Researcher: The target is a YbjN domain-containing protein: MEQFRTYFMFRGEDDQQIFSVRTFYDRSHQIDDKPQLLESVDDWNRRTLWPKVYTHTHDDGTVRLIGEAQMLIGMGVSLEHFVSSTVSWVRAAIEFDKWLVEQLGLEQEINEADKPEDDE

The starting binder is a nanobody, numbered sequentially like the target: QVQLVESGGGLVRPGGSLRLSCAASGSLSDGTTVGWYRQAPGKQRELVARIVDFGRKIYADSVKGRFTISRDNAKNAVYLQMNSLKPEDTAVYYCNAKKYGIFRQNYWGQGTQVTVSS

Structure prediction before any mutation:
């Protein structure tokens, strides 16, 4: 089963410090599929706030996706804002994976967990 | 709230054709993916056809070459042209409109019965 891993990182110093949530998607794509993948990624980035998604090409000729969201925290943020943003970004990272599967036609069947009834 | 209403189902002989229509009661937001699914008795609901980014169309292997999905944005409608129908195409057909993201939207119609029988 393909998965993704999400990392929580602090970068920079002082009033330039940045909190980042970075998701590495484990699904491996072939380099020949990269043009179509880039088109899909661009469409997602155009229409959504999070995550920002980009490709990473490995030396073995495979391509994987990375999603990110960042927040400046050097000037301080409330705990409530920090937690709410982080939860939203993790949810968004999950939504990107589901969206990509649908866009590329990679699903073989609809799992019951992916069926409707989320609009109550 | 968007409602999806399917029509065009019915009884048809093998080799026949049907055209399904799906009317949306309101405008679908930008980036909404539309598609047709079907569910036969005792089976899980399966994808039949989907329109994705840039108007690309995805079809289940079992219907490629026989079914065509299309969309008329001016009429806020989605269509499924089904040709060369076979008994195994017998199912309830559902229209779906879906938008992924933190404010996910997912709408289903109530379905229309298609029966292919001698």
């Amino acid at each position: 089963m393909e998965q993704f891993r999400t990392y929580f990182m602090f970068r920079g110093e002082d009033d330039q410090q940045i909190f980042s949530v970075r998701t590495f998607y484990d699904r491996s794509h072939q380099i020949d599929d990269k043009p179509q993948l880039l088109e899909s990624v661009d469409d997602w980035n155009r229409r959504t706030l999070w995550p920002k998604v980009y490709t990473h090409t490995h030396d073995d000729g495979t391509v994987r996706l990375i999603g990110e969201a960042q927040m400046l925290i050097g000037m301080g943020v409330s705990l409530e804002h920090f937690v709410s943003s982080t939860v939203s970004w993790v949810r968004a990272a999950i939504e990107f994976d589901k969206w990509l599967v649908e866009q590329l036609g990679l699903e073989q069947e609809i799992n019951e967990a992916d069926k409707p009834e989320d609009d109550e | 709230q968007v409602q999806l209403v399917e029509s065009g189902g019915g009884l048809v002989r093998p080799g026949g054709s049907l055209r399904l229509s799906c009317a949306a009661s309101g405008s679908l937001s930008d980036g909404t993916t539309v598609g047709w699914y079907r569910q036969a008795p005792g089976k899980q609901r399966e994808l039949v056809a989907r329109i994705v980014d840039f108007g690309r169309k995805i079809y289940a292997d079992s219907v490629k070459g026989r079914f065509t999905i299309s969309r008329d944005n001016a009429k806020n409608a989605v269509y499924l042209q089904m040709n060369s129908l076979k008994p195994e195409d017998t199912a309830v057909y559902y229209c779906n409109a879906k938008k992924y993201g933190i404010f996910r939207q997912n709408y289903w119609g109530q379905g229309t019965q298609v029966t292919v029988s001698s």

Where does it sit?

Modeller: On a mostly helical, acidic face. Binder CDR2 meets target Glu39, Asp43, Glu102 and Gln103, while CDR3 lies across target Trp50, Glu95 and Trp99. Every structure and outcome here is computed, and no binding has been measured.

Researcher: G31F replaces a CDR1 glycine that grazes target Arg47. Which binds more tightly, this variant or the start?

Modeller: Neither; they are predicted to be about equivalent, so the start stays. Phe31 also only grazes the arginine. Binder Ser29, Thr32 and Phe54 gain contacts with target Arg47, Trp99 and Asp43 respectively, without evident benefit.

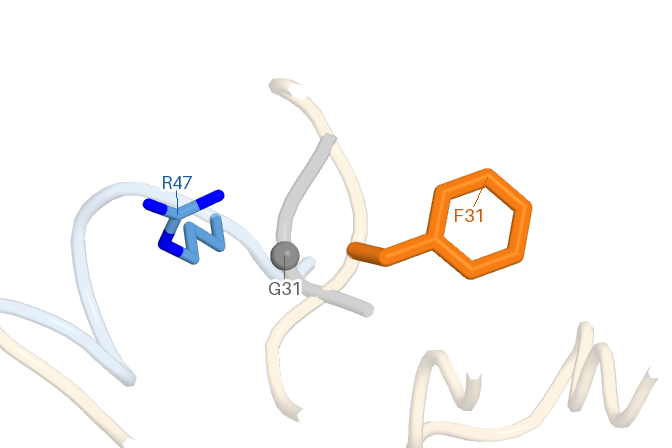
G31F beside target Arg47, with the old side chain gray, the new one orange and target residues blue. The close-ups each come from a single predicted structure, whose polar contacts are dashed; the discussion ignores those that don't recur across predictions.

Researcher: Assume Q105A is introduced in CDR3, where the glutamine has no lasting target contact. Is binding predicted to drop?

Modeller: Yes, it is. The binder can no longer be placed reliably. The contacts don't explain this, though the glutamine may support the loop's shape.

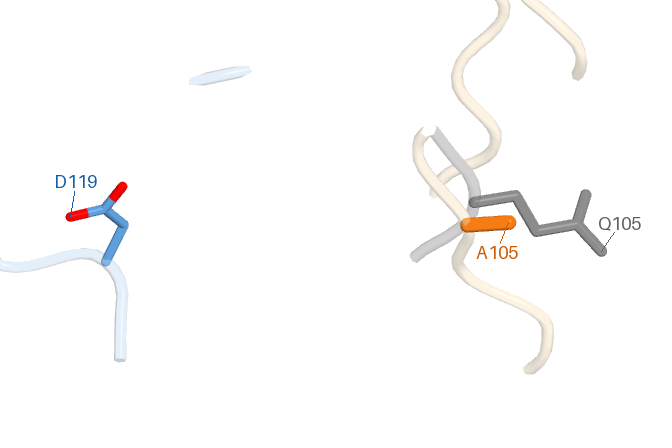
Q105A with target Asp119.

Researcher: G31D puts an acid where glycine brushes target Arg47. Is that bad news for binding?

Modeller: Yes, predicted binding suffers. No dependable binding mode emerges, so a nearby opposite charge is apparently no guarantee of a useful salt bridge.

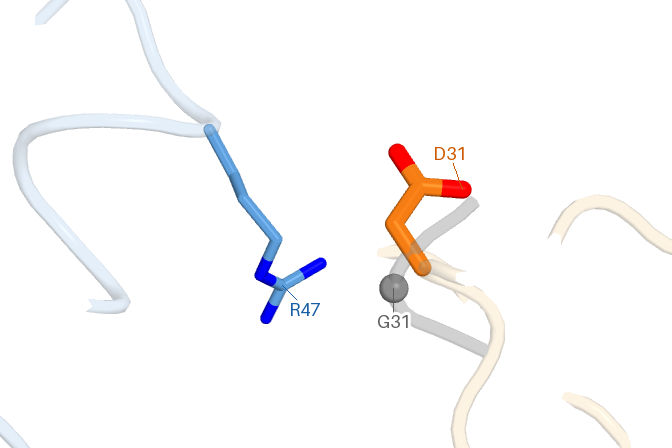
G31D with target Arg47.

Researcher: Take V52I, R56S and K99S together. Binder Val52 rests against target Gln103, binder Arg56 hydrogen-bonds to that glutamine's backbone, and binder Lys99 has no regular partner. Does the variant or the start bind more tightly?

Modeller: The start does, in the prediction. The variant's placement is uncertain. Removing the arginine's hydrogen bond could matter, but the substitutions can't be separated here.

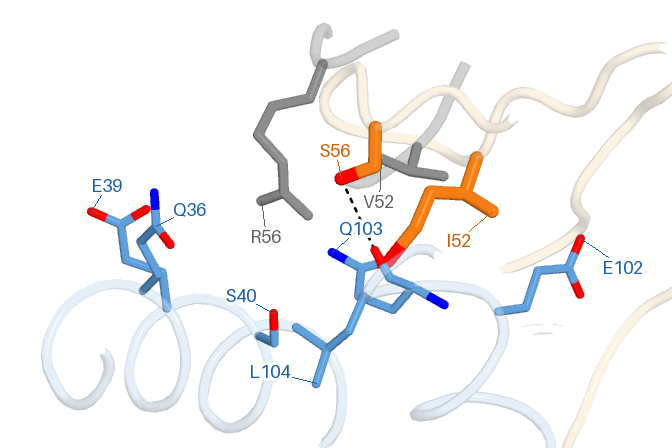
V52I and R56S with target residues including Glu102, Gln103 and Leu104.

Researcher: Suppose T33I replaces the CDR1 threonine that hydrogen-bonds to target Gln103. Is binding predicted to drop?

Modeller: No, it's predicted to rise, making this the best design so far. Ile33 lightly touches target Trp99 and Glu102. Binder Asp53 gains a salt bridge to target Arg47, and binder Phe54 settles against target Asp43. A nonpolar side chain may suit the tryptophan's surroundings better than a hydroxyl.

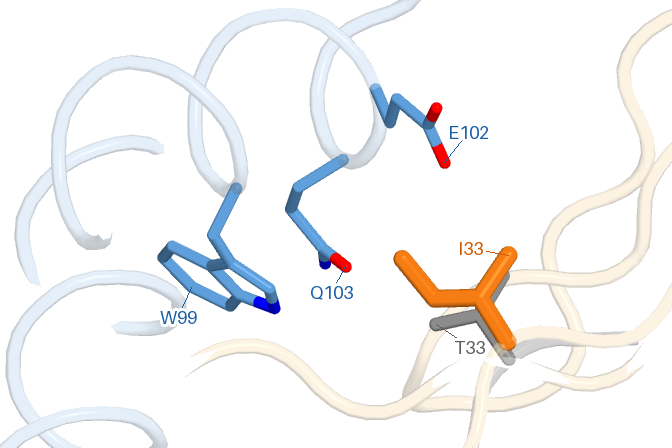
T33I with target Trp99, Glu102 and Gln103.

Researcher: With T33I carried forward, binder Gly31 still skims target Arg47. Is G31F bad news here?

Modeller: Yes, modelled binding suffers. Phe31 finds no steady partner. Binder Thr32 and Ile33 gain packing, and binder Asp53 gains a hydrogen bond to target Gln103 but loses its salt bridge to target Arg47, possibly a poor trade.

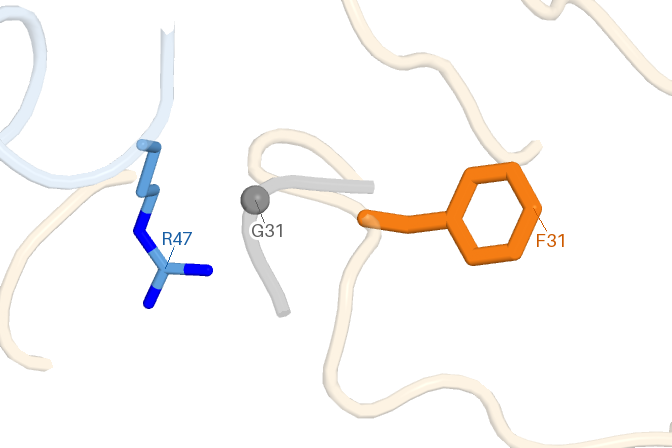
G31F with target Arg47.

Researcher: Y100R replaces a CDR3 tyrosine that lies against target Lys98, Trp99 and Glu102 and hydrogen-bonds to the glutamate. Which version binds more tightly?

Modeller: The tyrosine version, by a large predicted margin. With arginine, the binder has no clear position. It probably misses the ring's packing, and target Lys98 may repel the added charge.

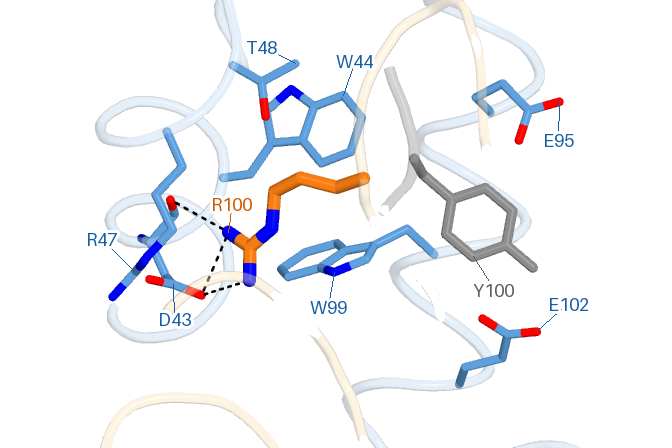
Y100R with target residues including Trp44, Trp99 and Glu102.

Researcher: Assume V52Q is introduced, at the CDR2 valine resting on target Gln103. Is binding predicted to drop?

Modeller: Yes, steeply, and the modelled complex becomes unreliable. Glutamine is longer and polar, and this spot may need a compact nonpolar group.

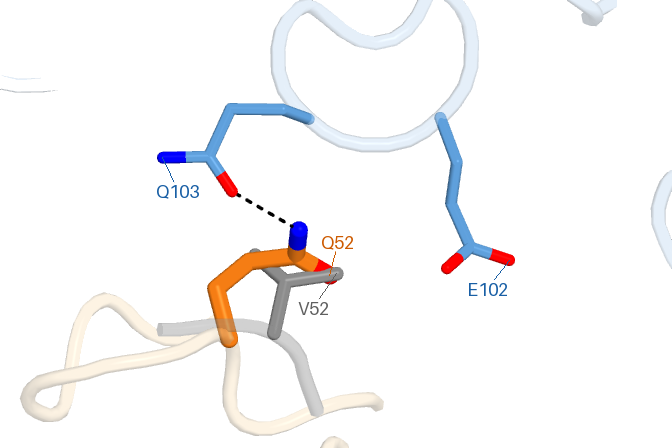
V52Q with target Glu102 and Gln103.

Researcher: Consider G31N, K98R and K99R. Binder Gly31 and Lys99 lie near target Arg47, while binder Lys98 forms a salt bridge with target Glu102. Is the combination bad news?

Modeller: Yes, predicted binding suffers badly. No trustworthy arrangement appears. Both lysine replacements preserve charge, so side-chain shape or the loss of glycine's flexibility may be responsible, but no single substitution can be blamed.

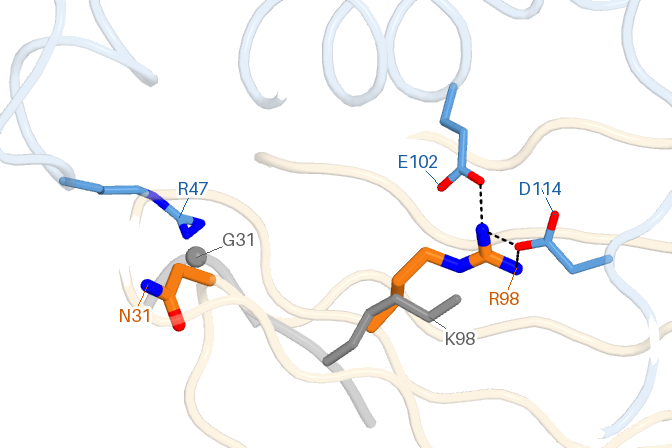
K98R and G31N with target Arg47, Glu102 and Asp114.

Researcher: Compare G31D, at that same glycine beside target Arg47 but now alongside Ile33, with the best design so far. Which binds more tightly?

Modeller: The best design so far, by a wide predicted margin. The variant has no convincing fit. Perhaps this largely acidic face disfavors extra negative charge.

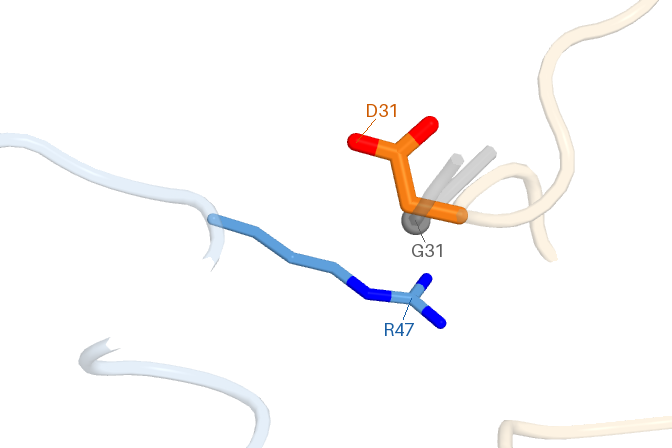
G31D with target Arg47.

Researcher: Suppose G31F, F54L and R104S come together. Binder Gly31 grazes target Arg47, and binder Phe54 lies against target Glu39 and Asp43. Binder Arg104 forms a salt bridge with target Glu95 but sits near target Lys98. Is binding predicted to drop?

Modeller: No, it's predicted to rise, and all three are carried forward. The binder shifts. Phe31 has no lasting contact, Leu54 keeps both acidic neighbours, and Ser104 just reaches target Glu95. Binder Thr32 now rests on target Arg47, and binder Ile33 sits more firmly against target Trp99 and Glu102. Relief of repulsion from target Lys98 may help, though the credit belongs to the combination.

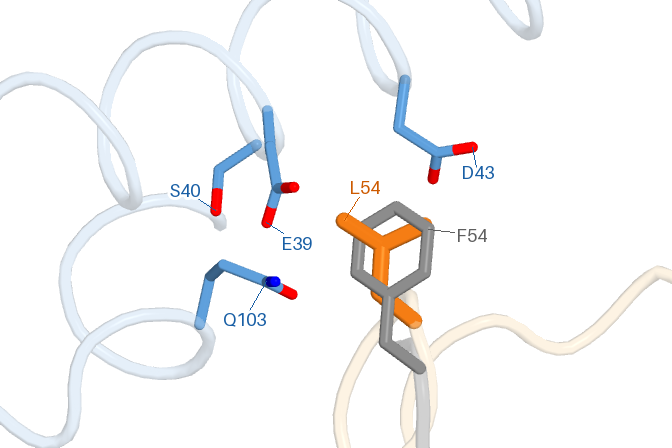
F54L with target Glu39, Ser40, Asp43 and Gln103.

Researcher: Binder Tyr100 still covers target Lys98, Trp99 and Glu102, with its hydrogen bond to the glutamate. Is Y100K bad news?

Modeller: Yes, computed binding suffers greatly. The binder's placement becomes doubtful, as with arginine. A flexible positive chain seems a poor stand-in for the aromatic ring, even beside a glutamate.

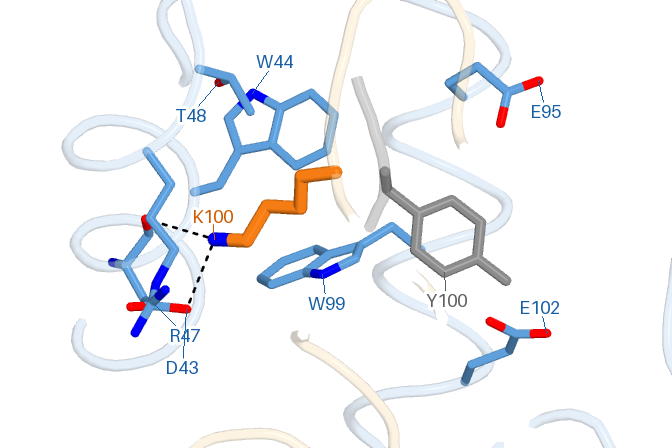
Y100K with target residues including Trp44, Trp99 and Glu102.

Researcher: S104F enlarges the CDR3 serine that brushes target Glu95. Which version binds more tightly?

Modeller: The serine version is predicted to. Phe104 presses against target Glu95, but the backbone of binder Gly101 loses its hydrogen bond to that residue. The extra packing apparently fails to repay that loss.

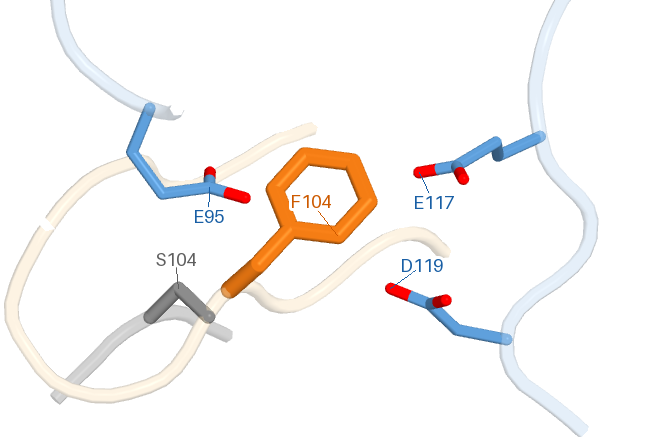
S104F with target Glu95, Glu117 and Asp119.

Researcher: Assume R56L is introduced. This CDR2 arginine leans on target Gln36 and hydrogen-bonds to the backbone of target Gln103. Is binding predicted to drop?

Modeller: Yes, it's predicted to drop. Leu56 only skims target Gln103. Its side chain is shorter and cannot donate a hydrogen bond, which likely explains the loss.

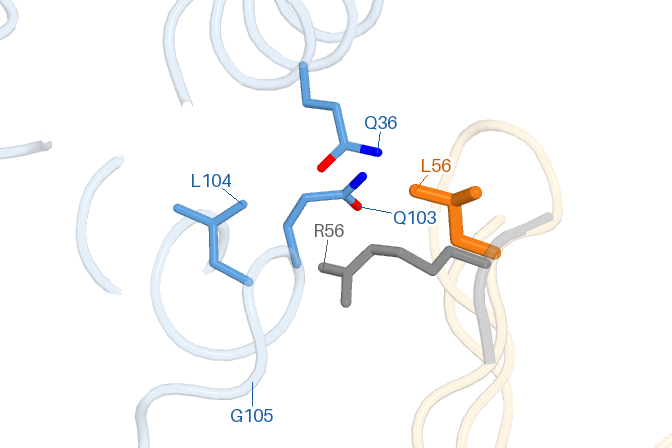
R56L with target Gln36, Gln103, Leu104 and Gly105.

Researcher: F103L trims a CDR3 phenylalanine that has only a glancing contact with target Leu49. Is that bad news?

Modeller: Yes, predicted binding suffers. Leu103 has no consistent target partner. So faint a contact hardly explains the result, and the ring may also help organize the loop.

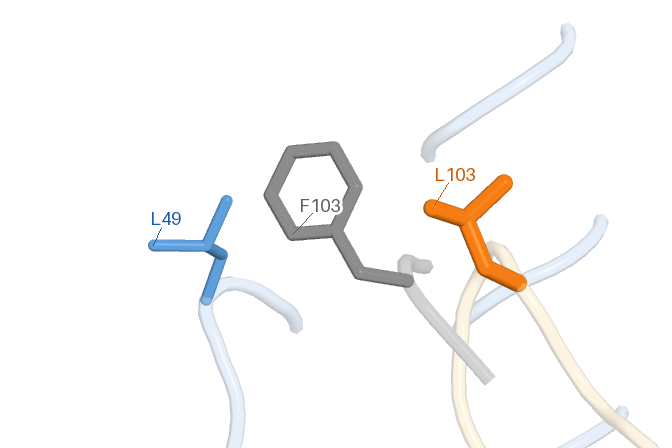
F103L with target Leu49.

Researcher: Take I33R, D53S and L54N. Binder Ile33 rests on target Trp99 and Glu102, and binder Leu54 on target Glu39 and Asp43. Binder Asp53 lies against target Asp43, pairs with target Arg47 and makes a backbone hydrogen bond to target Gln103. Does this variant or the best design so far bind more tightly?

Modeller: The best design so far is predicted to bind much more tightly. The variant shifts, with Arg33 forming a salt bridge to target Glu102, and Ser53 and Asn54 hydrogen-bonding to target Gln103. However, binder Tyr37 and Arg50 lose their hydrogen bonds to target Glu102. The new polar contacts may come at the expense of a better network.

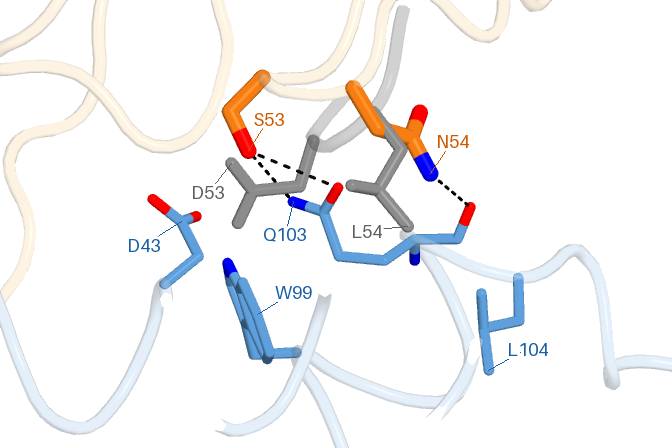
D53S and L54N with target Asp43, Trp99, Gln103 and Leu104, the old binder laid onto the new pose.

Researcher: Suppose I33R comes alone, replacing the isoleucine against target Trp99 and Glu102. Is binding predicted to drop?

Modeller: Yes, sharply. The binder finds no reliable seat. Arginine probably spoils the nonpolar packing and crowds a glutamate already served by binder Arg50 and Lys98. It could account for much of the preceding loss.

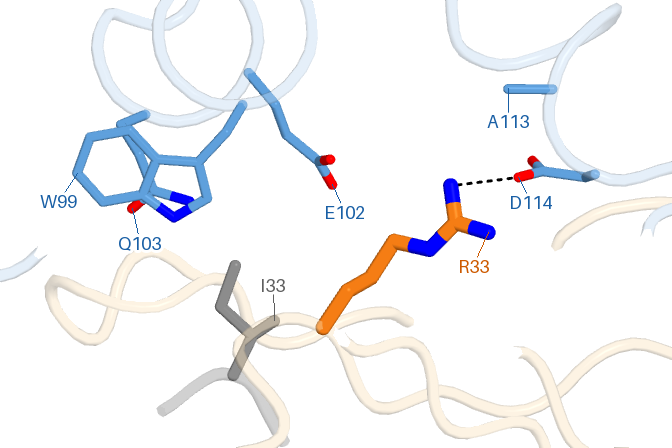
I33R with target residues including Trp99, Glu102 and Gln103.

Researcher: D53S alone removes the CDR2 acid that pairs with target Arg47 and sits close to target Asp43. Is that bad news?

Modeller: No, good news: predicted binding rises, and the substitution is kept. The binder shifts, and Ser53 hydrogen-bonds to target Asp43 while retaining the backbone bond to target Gln103. Replacing repulsion between two acids with a hydrogen bond seems worth more than the salt bridge.

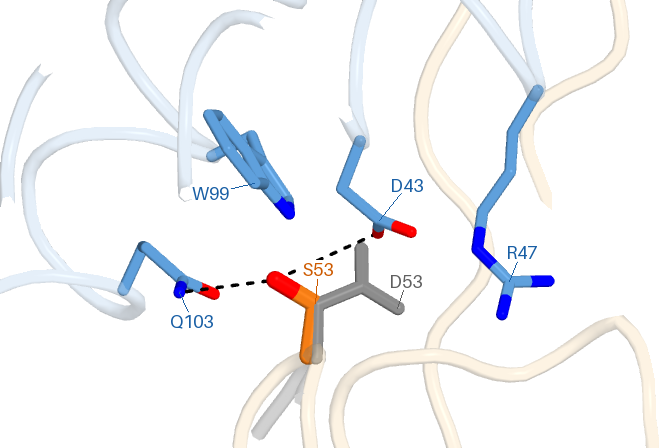
D53S with target Asp43, Arg47, Trp99 and Gln103.

Researcher: Which design is best overall?

Modeller: The one carrying G31F, T33I, D53S, F54L and R104S: QVQLVESGGGLVRPGGSLRLSCAASGSLSDFTIVGWYRQAPGKQRELVARIVSLGRKIYADSVKGRFTISRDNAKNAVYLQMNSLKPEDTAVYYCNAKKYGIFSQNYWGQGTQVTVSS

It is predicted to bind far better than the start, with moderate confidence in the interface.

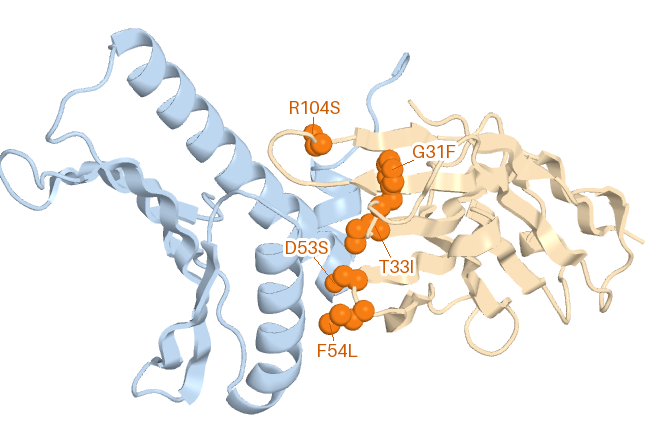
The final complex, with the target pale blue, the binder pale orange and side chains that differ from the start as orange spheres.

Researcher: What does this target want from a binder?

Modeller: The predictions favor nonpolar packing on target Trp99, from isoleucine at binder position 33 and tyrosine at 100. Beside that, target Glu102 takes salt bridges from binder Arg50 and Lys98 and hydrogen bonds from binder Tyr37 and Tyr100.

In CDR2, they favor compact Val52 against target Gln103, Arg56 reaching that residue's backbone, and a small neutral hydrogen-bond donor at 53 facing target Asp43. In CDR3, they favor keeping the Gly101 backbone bond to target Glu95 and Ile102 against target Trp50 and Ala92. Binder Phe103 and Gln105 seem worth retaining despite little contact, while Phe31, Leu54 and Ser104 are supported as a set.

They disfavor an acid at binder position 31, glutamine at 52, phenylalanine at 104, and a long positive side chain at 33 or 100, however acidic the target's surface looks.